A phenylalanine on a helix is the landmark of this site on the target, an IrrE N-terminal-like domain-containing protein. Two tyrosines and the edge of a strand lie nearby, and a 64-residue minibinder lays two helices across this surface. Every structure and every effect on binding described here comes from computation, not from measurement.

Target sequence: MRLSDETYEEIKQAVADMFVDYDIKGVPLCAFEVATKIGMTVMPYSALDSATWLKAVGYSEDGYSIETNEGEWIIYYNDEDKDYSRINQTIMHEVGHYVLGHIEEGEVEEAEAKFFAKYALASPPLIHNMKKEQTTENVMEAFDIGYMAACYALQYYRKWMKYGEREYVSYEIQILEQLEIEVA

Starting binder: MVTVRIEAKASPESIREALQELYRERPGLSPRDAKEVNAALYGALKEAEPGELIDVPVLLRDLR

The binder's first helix runs past the target's T41, G39 and T36, while its second faces the target's Y84, Y77 and P44. The landmark, target F32, meets both. Edits always refer to the binder, and each variant is built on the current lead, initially the starting design.

Q: What happens with Q20R/L29Q, in the first helix and the loop after it?

A: The variant ranks worse. Binder R20 repeats the glutamine's packing and backbone hydrogen bond with target T36, while Q29 gives up the leucine's faint touch on target C30 and E33. Binder R16 gains a hydrogen bond to target T41, but binder P12 loses its hold on T41 and I74, which may be the cost.

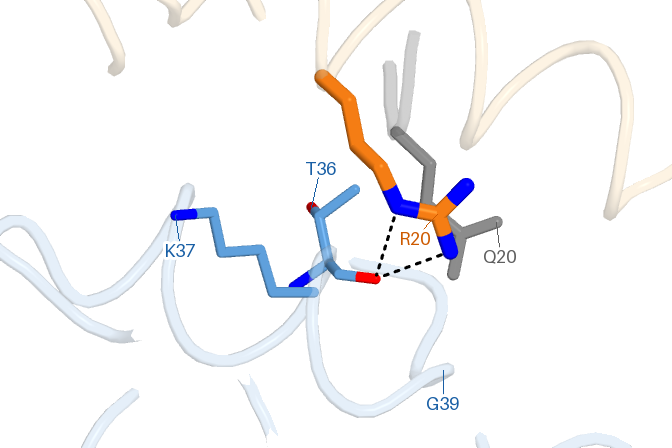
Q20R near target T36, K37 and G39, with the old side chain gray, the new one orange and target residues blue. Dashes in these pictures mark polar contacts in a single prediction; the discussion ignores those that don't recur across predictions.

Q: How does R16N/P57D fare?

A: Computed binding goes down sharply, and the binder cannot be placed reliably. Binder R16 had formed a salt bridge with target E72, which a short, neutral asparagine cannot do. Binder P57, in a strand, had no lasting target contact but could matter to the fold. Either edit may be responsible.

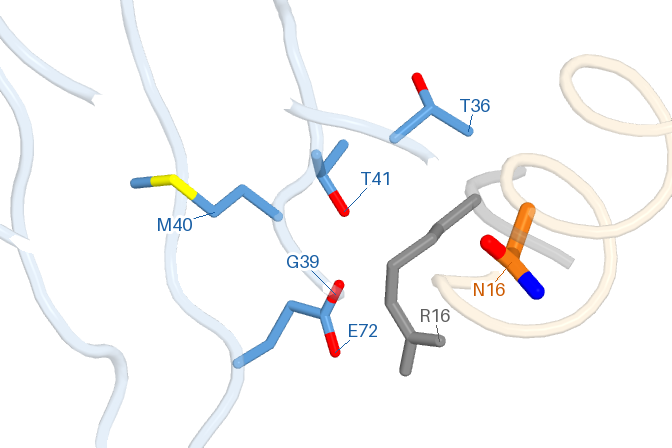
R16N laid onto the earlier pose, near target G39, M40 and E72.

Q: And S30N/K46E, in the loop and the second helix?

A: This ranks far worse, with no trustworthy model of the complex. Binder S30 only brushed target C30, and binder K46 hydrogen-bonded to the backbone of target S46. Glutamate cannot donate that bond, and a serine just before a helix often stabilizes its start, so both edits are suspects.

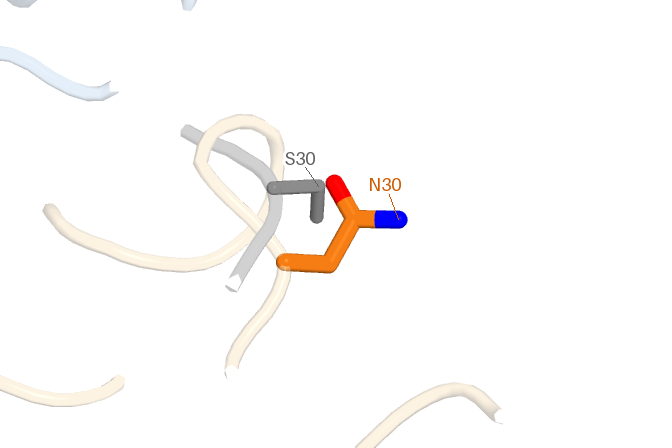
S30N laid onto the earlier pose, with no target residue close enough to draw.

Q: What does Q20L/R32G do?

A: It is predicted to diminish binding. Binder L20 packs against target T36 and K37 but cannot make the glutamine's hydrogen bond. In the second helix, glycine leaves almost nothing where the arginine rested on target Y84, and it may loosen the helix too.

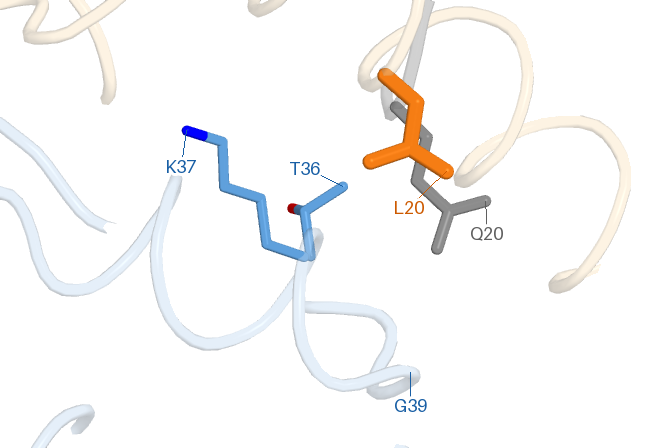
Q20L beside target T36, K37 and G39.

Q: What comes of R16K/Y42W, an edit in each helix?

A: Predicted affinity is about the same. Binder K16 keeps the hydrogen bond to target G39 but misses E72. Binder W42 covers target M43, P44 and A47 as the tyrosine did, adding contact with T41 and a bond to the V42 backbone. With binder P12 also losing contacts, gains and losses may cancel.

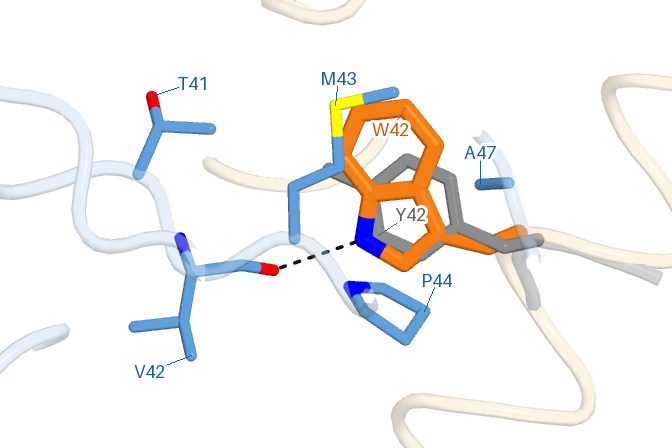
Y42W against target T41, V42, M43, P44 and A47.

Q: Where does Q20N/G28A land?

A: It ranks worse than the current lead. Binder N20 preserves the contacts with target T36, but the loop's backbone hydrogen bond to target E33 disappears with the glycine, and binder Y23 leaves target F32. Glycine allows backbone angles that alanine resists, so the loop may have changed shape.

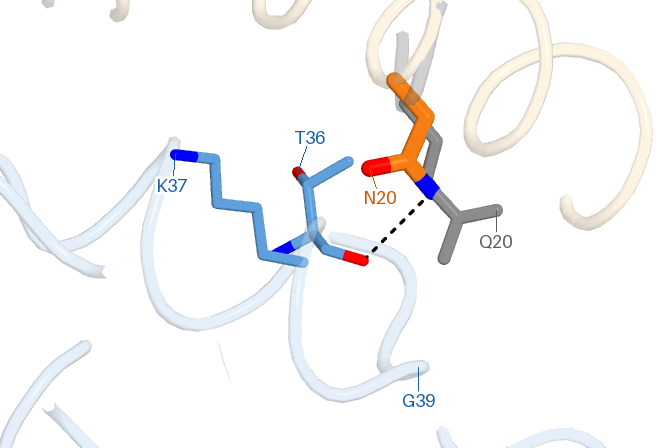
Q20N next to target T36, K37 and G39.

Q: Suppose the edits are Y23K/L29V?

A: Predicted affinity is much lower, and no dependable pose emerges. Binder Y23, in the first helix, had spread over target F32, E33 and T36. A slender, charged lysine is probably a poor substitute for that ring, though the loop's new valine may contribute.

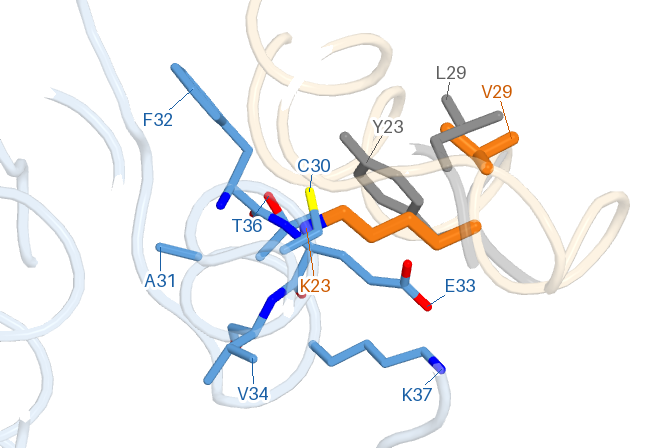
Y23K/L29V laid onto the earlier pose, near target C30, F32, E33 and T36.

Q: How about P31A/K35H, both early in the second helix?

A: Computed binding goes up, and this becomes the current lead. Binder A31 keeps the proline's contact with target N88 and adds F32. The lysine had lain against target F32, Y84 and I87; binder H35 packs among F32, Y77, D79 and Y84 and hydrogen-bonds to Y77 and K82. A compact polar ring plausibly suits this mixed aromatic and polar pocket, but the edits share the credit.

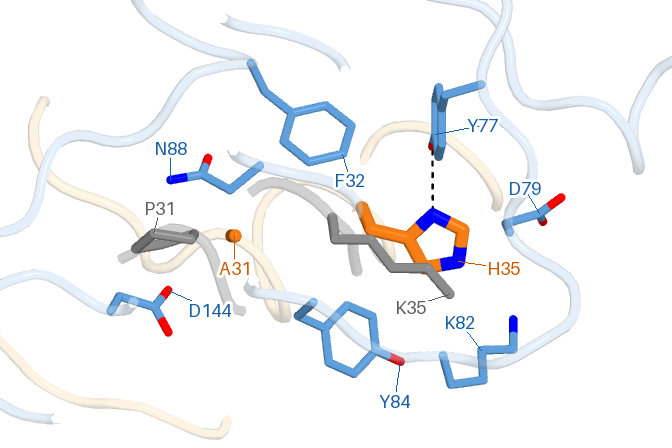
P31A/K35H among target F32, Y77, D79, K82, Y84 and N88.

Q: With those carried forward, what does Y23F/A34F do?

A: The variant ranks far worse. Binder F34, in the second helix, reaches target C30 as well as F32, but binder F23 retains only E33, and the loop's hydrogen bond to E33 is lost. A ring replacing a methyl group may wedge the surfaces apart, although the missing tyrosine hydroxyl could also matter.

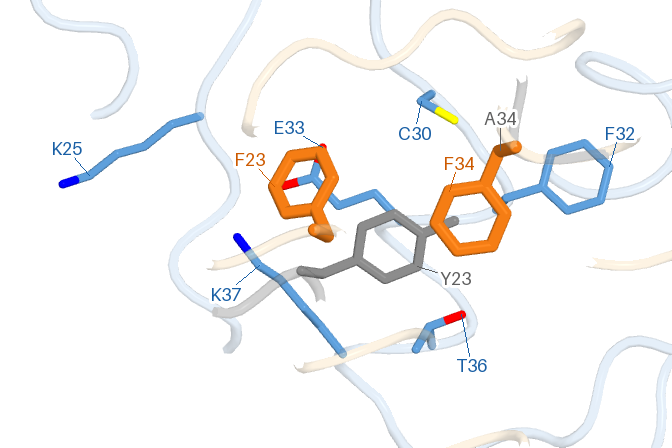
Y23F/A34F near target C30, F32, E33 and T36.

Q: And if the pair is A34F/Y42M?

A: Computed binding falls steeply, leaving the binder's position uncertain. Binder A34 had sat against target F32, while Y42 in the current lead covers target M43, P44 and A47 and bonds to the V42 backbone. A34F is common to both recent setbacks, which suggests crowding, but methionine also sacrifices the ring and its hydrogen bond.

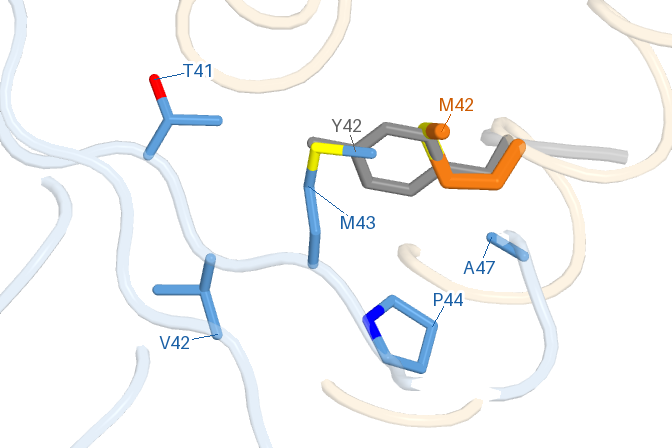
Y42M with target V42, M43, P44 and A47.

Q: What is the effect of R16Y/Y42I?

A: Predicted affinity is lower. Binder Y16 rests on target T36 and G39, without the salt bridge to E72. Binder I42 still touches target M43, P44 and A47 but cannot hydrogen-bond to V42, and binder N38 loses its bond to target Y77. Hydrophobic contact alone may not replace these polar links.

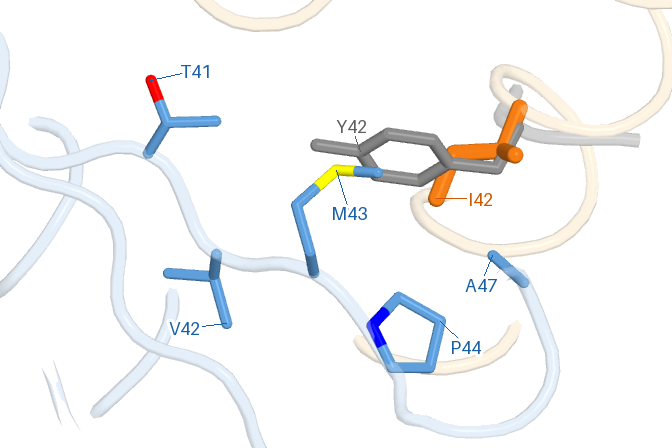
Y42I facing target V42, M43, P44 and A47.

Q: How does R16H/R32F compare?

A: It ranks about level with the current lead. Binder H16 trades the salt bridge with target E72 for a hydrogen bond to the M40 backbone. The binder's new phenylalanine lies on target Y84 as the arginine did, suggesting that this contact needs no charge.

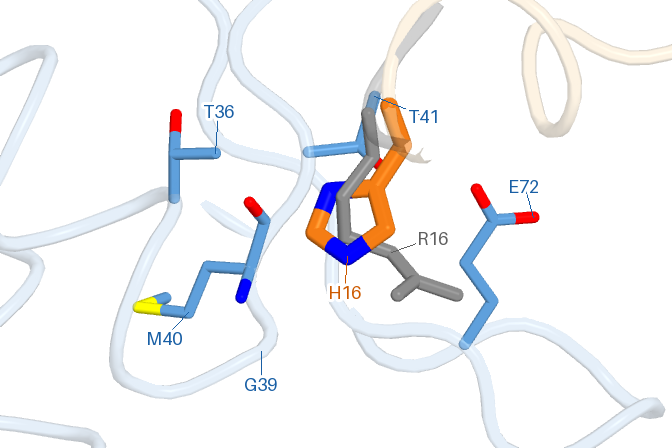
R16H near target T36, G39, M40 and E72.

Q: What about R16N/N38S, which shortens a side chain in each helix?

A: Computed binding hardly moves. Binder N16 merely grazes target T36 and T41, and binder S38 loses the asparagine's hydrogen bonds to target V42 and Y77. The contacts do not explain this tolerance. The result does cast suspicion on P57D in the earlier R16N variant, though the lead has since changed.

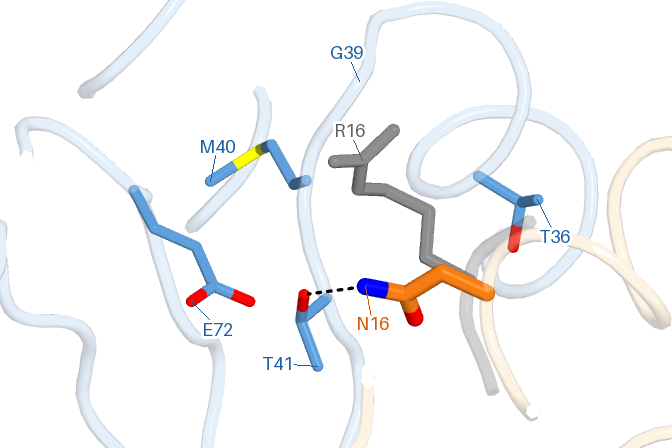
R16N beside target T36, G39, T41 and E72.

Q: Where does Y23R/N38Q rank?

A: Far worse, and without a credible pose. Arginine removes the binder's ring from target F32, E33 and T36, echoing the earlier lysine. Glutamine lengthens a side chain that was already within bonding reach of target V42 and Y77, so crowding there is another possibility.

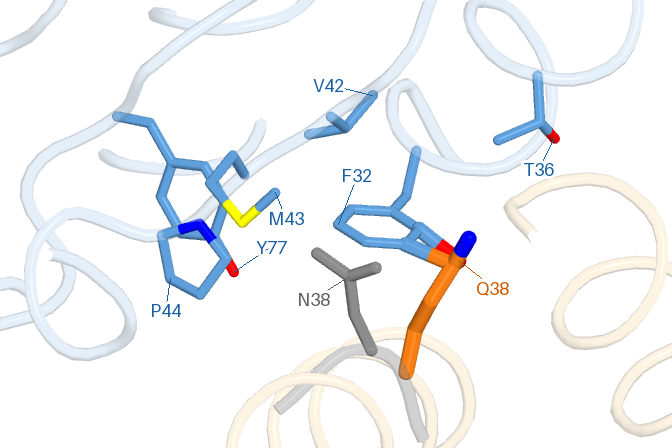
N38Q near target F32, V42 and Y77.

Q: What follows from R16K/A31V?

A: Predicted affinity is essentially unchanged. Binder K16 maintains the salt bridge to target E72 and bonds to the G39 backbone. Binder V31 adds target Y84 to its contacts with F32 and N88. There seems to be room for valine, but the extra contacts bring no clear advantage.

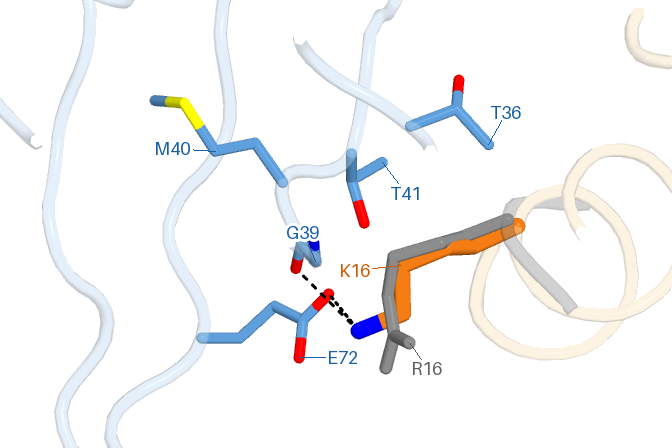
R16K near target G39, M40 and E72.

Q: How does the binder take L29R/A34V?

A: Computed binding goes far down, and no convincing complex is modelled. The branched valine replaces the binder's alanine against target F32, where bulk already looked unwelcome. Binder L29 scarcely met target C30 and E33, but may support the loop, so arginine there cannot be cleared.

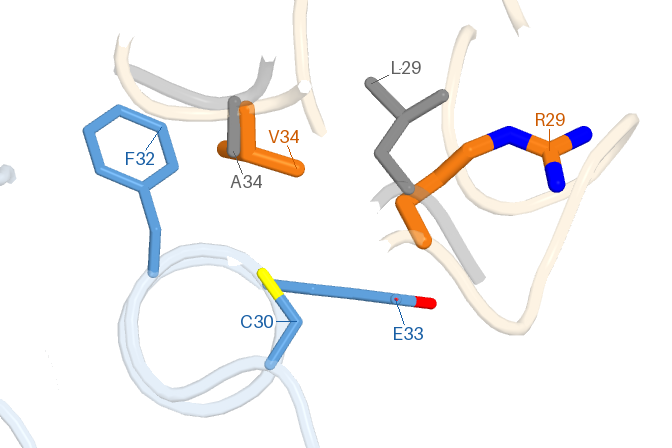
L29R/A34V near target C30, F32 and E33.

Q: What of N38T/G43R, both in the second helix?

A: The pair is predicted to boost binding and becomes the current lead. Binder T38 packs against target V42, giving up the asparagine's hydrogen bonds, and binder I15 now meets target T41. Binder R43 has no persistent target contact, but replacing glycine may steady the helix. Neither edit is tested alone.

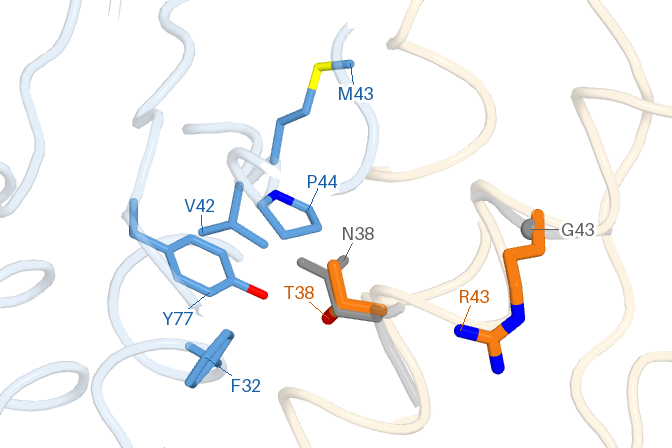
N38T/G43R with target F32, V42, M43, P44 and Y77.

Q: On that background, what does A34S/L45H do?

A: It ranks worse. Binder S34 still touches target F32, though with a polar hydroxyl. Position 45, in the second helix, stays off the target, so histidine may act through the binder's own packing. Binder K46 gains a bond to the target A47 backbone, while binder I15 loses T41.

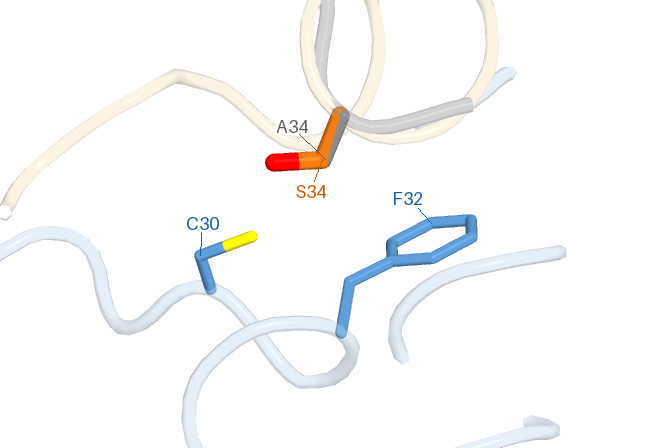
A34S beside target C30 and F32.

The best design overall carries P31A/K35H/N38T/G43R. It ranks far better than the start, and its interface is predicted with confidence.

Final binder: MVTVRIEAKASPESIREALQELYRERPGLSARDAHEVTAALYRALKEAEPGELIDVPVLLRDLR

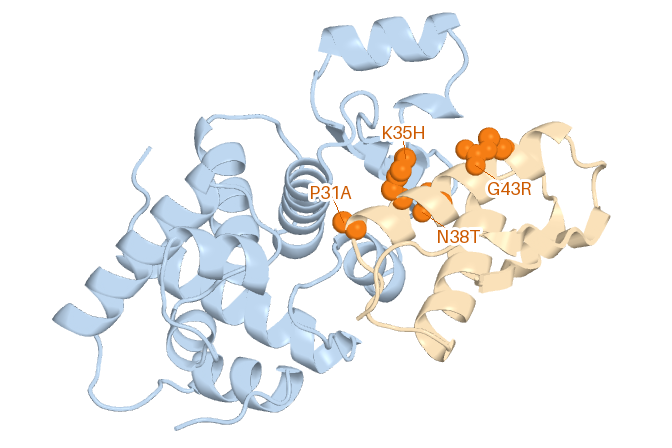
The final complex, with the target pale blue, the binder pale orange and the side chains that differ from the start as orange spheres.

What, then, does this target want? The predictions favor surrounding target F32 with binder Y23, a small nonpolar residue at 31, alanine at 34 and histidine at 35, which also bonds to target Y77. Further along, they favor a compact threonine at binder 38 against target V42, accompanied by arginine at 43, and a hydrogen-bonding aromatic at binder 42 over target M43, P44 and A47.

They also favor retaining binder Q20 against target T36, glycine at binder 28 for the backbone bond to target E33, and a substantial side chain at binder 32 on target Y84. Binder 16 is more forgiving, and its salt bridge appears dispensable. Since the edits come in pairs, the cautions are inferences: avoid enlarging binder A34, replacing Y23 with a charged chain, or disturbing L29 and other residues that may hold the binder in shape.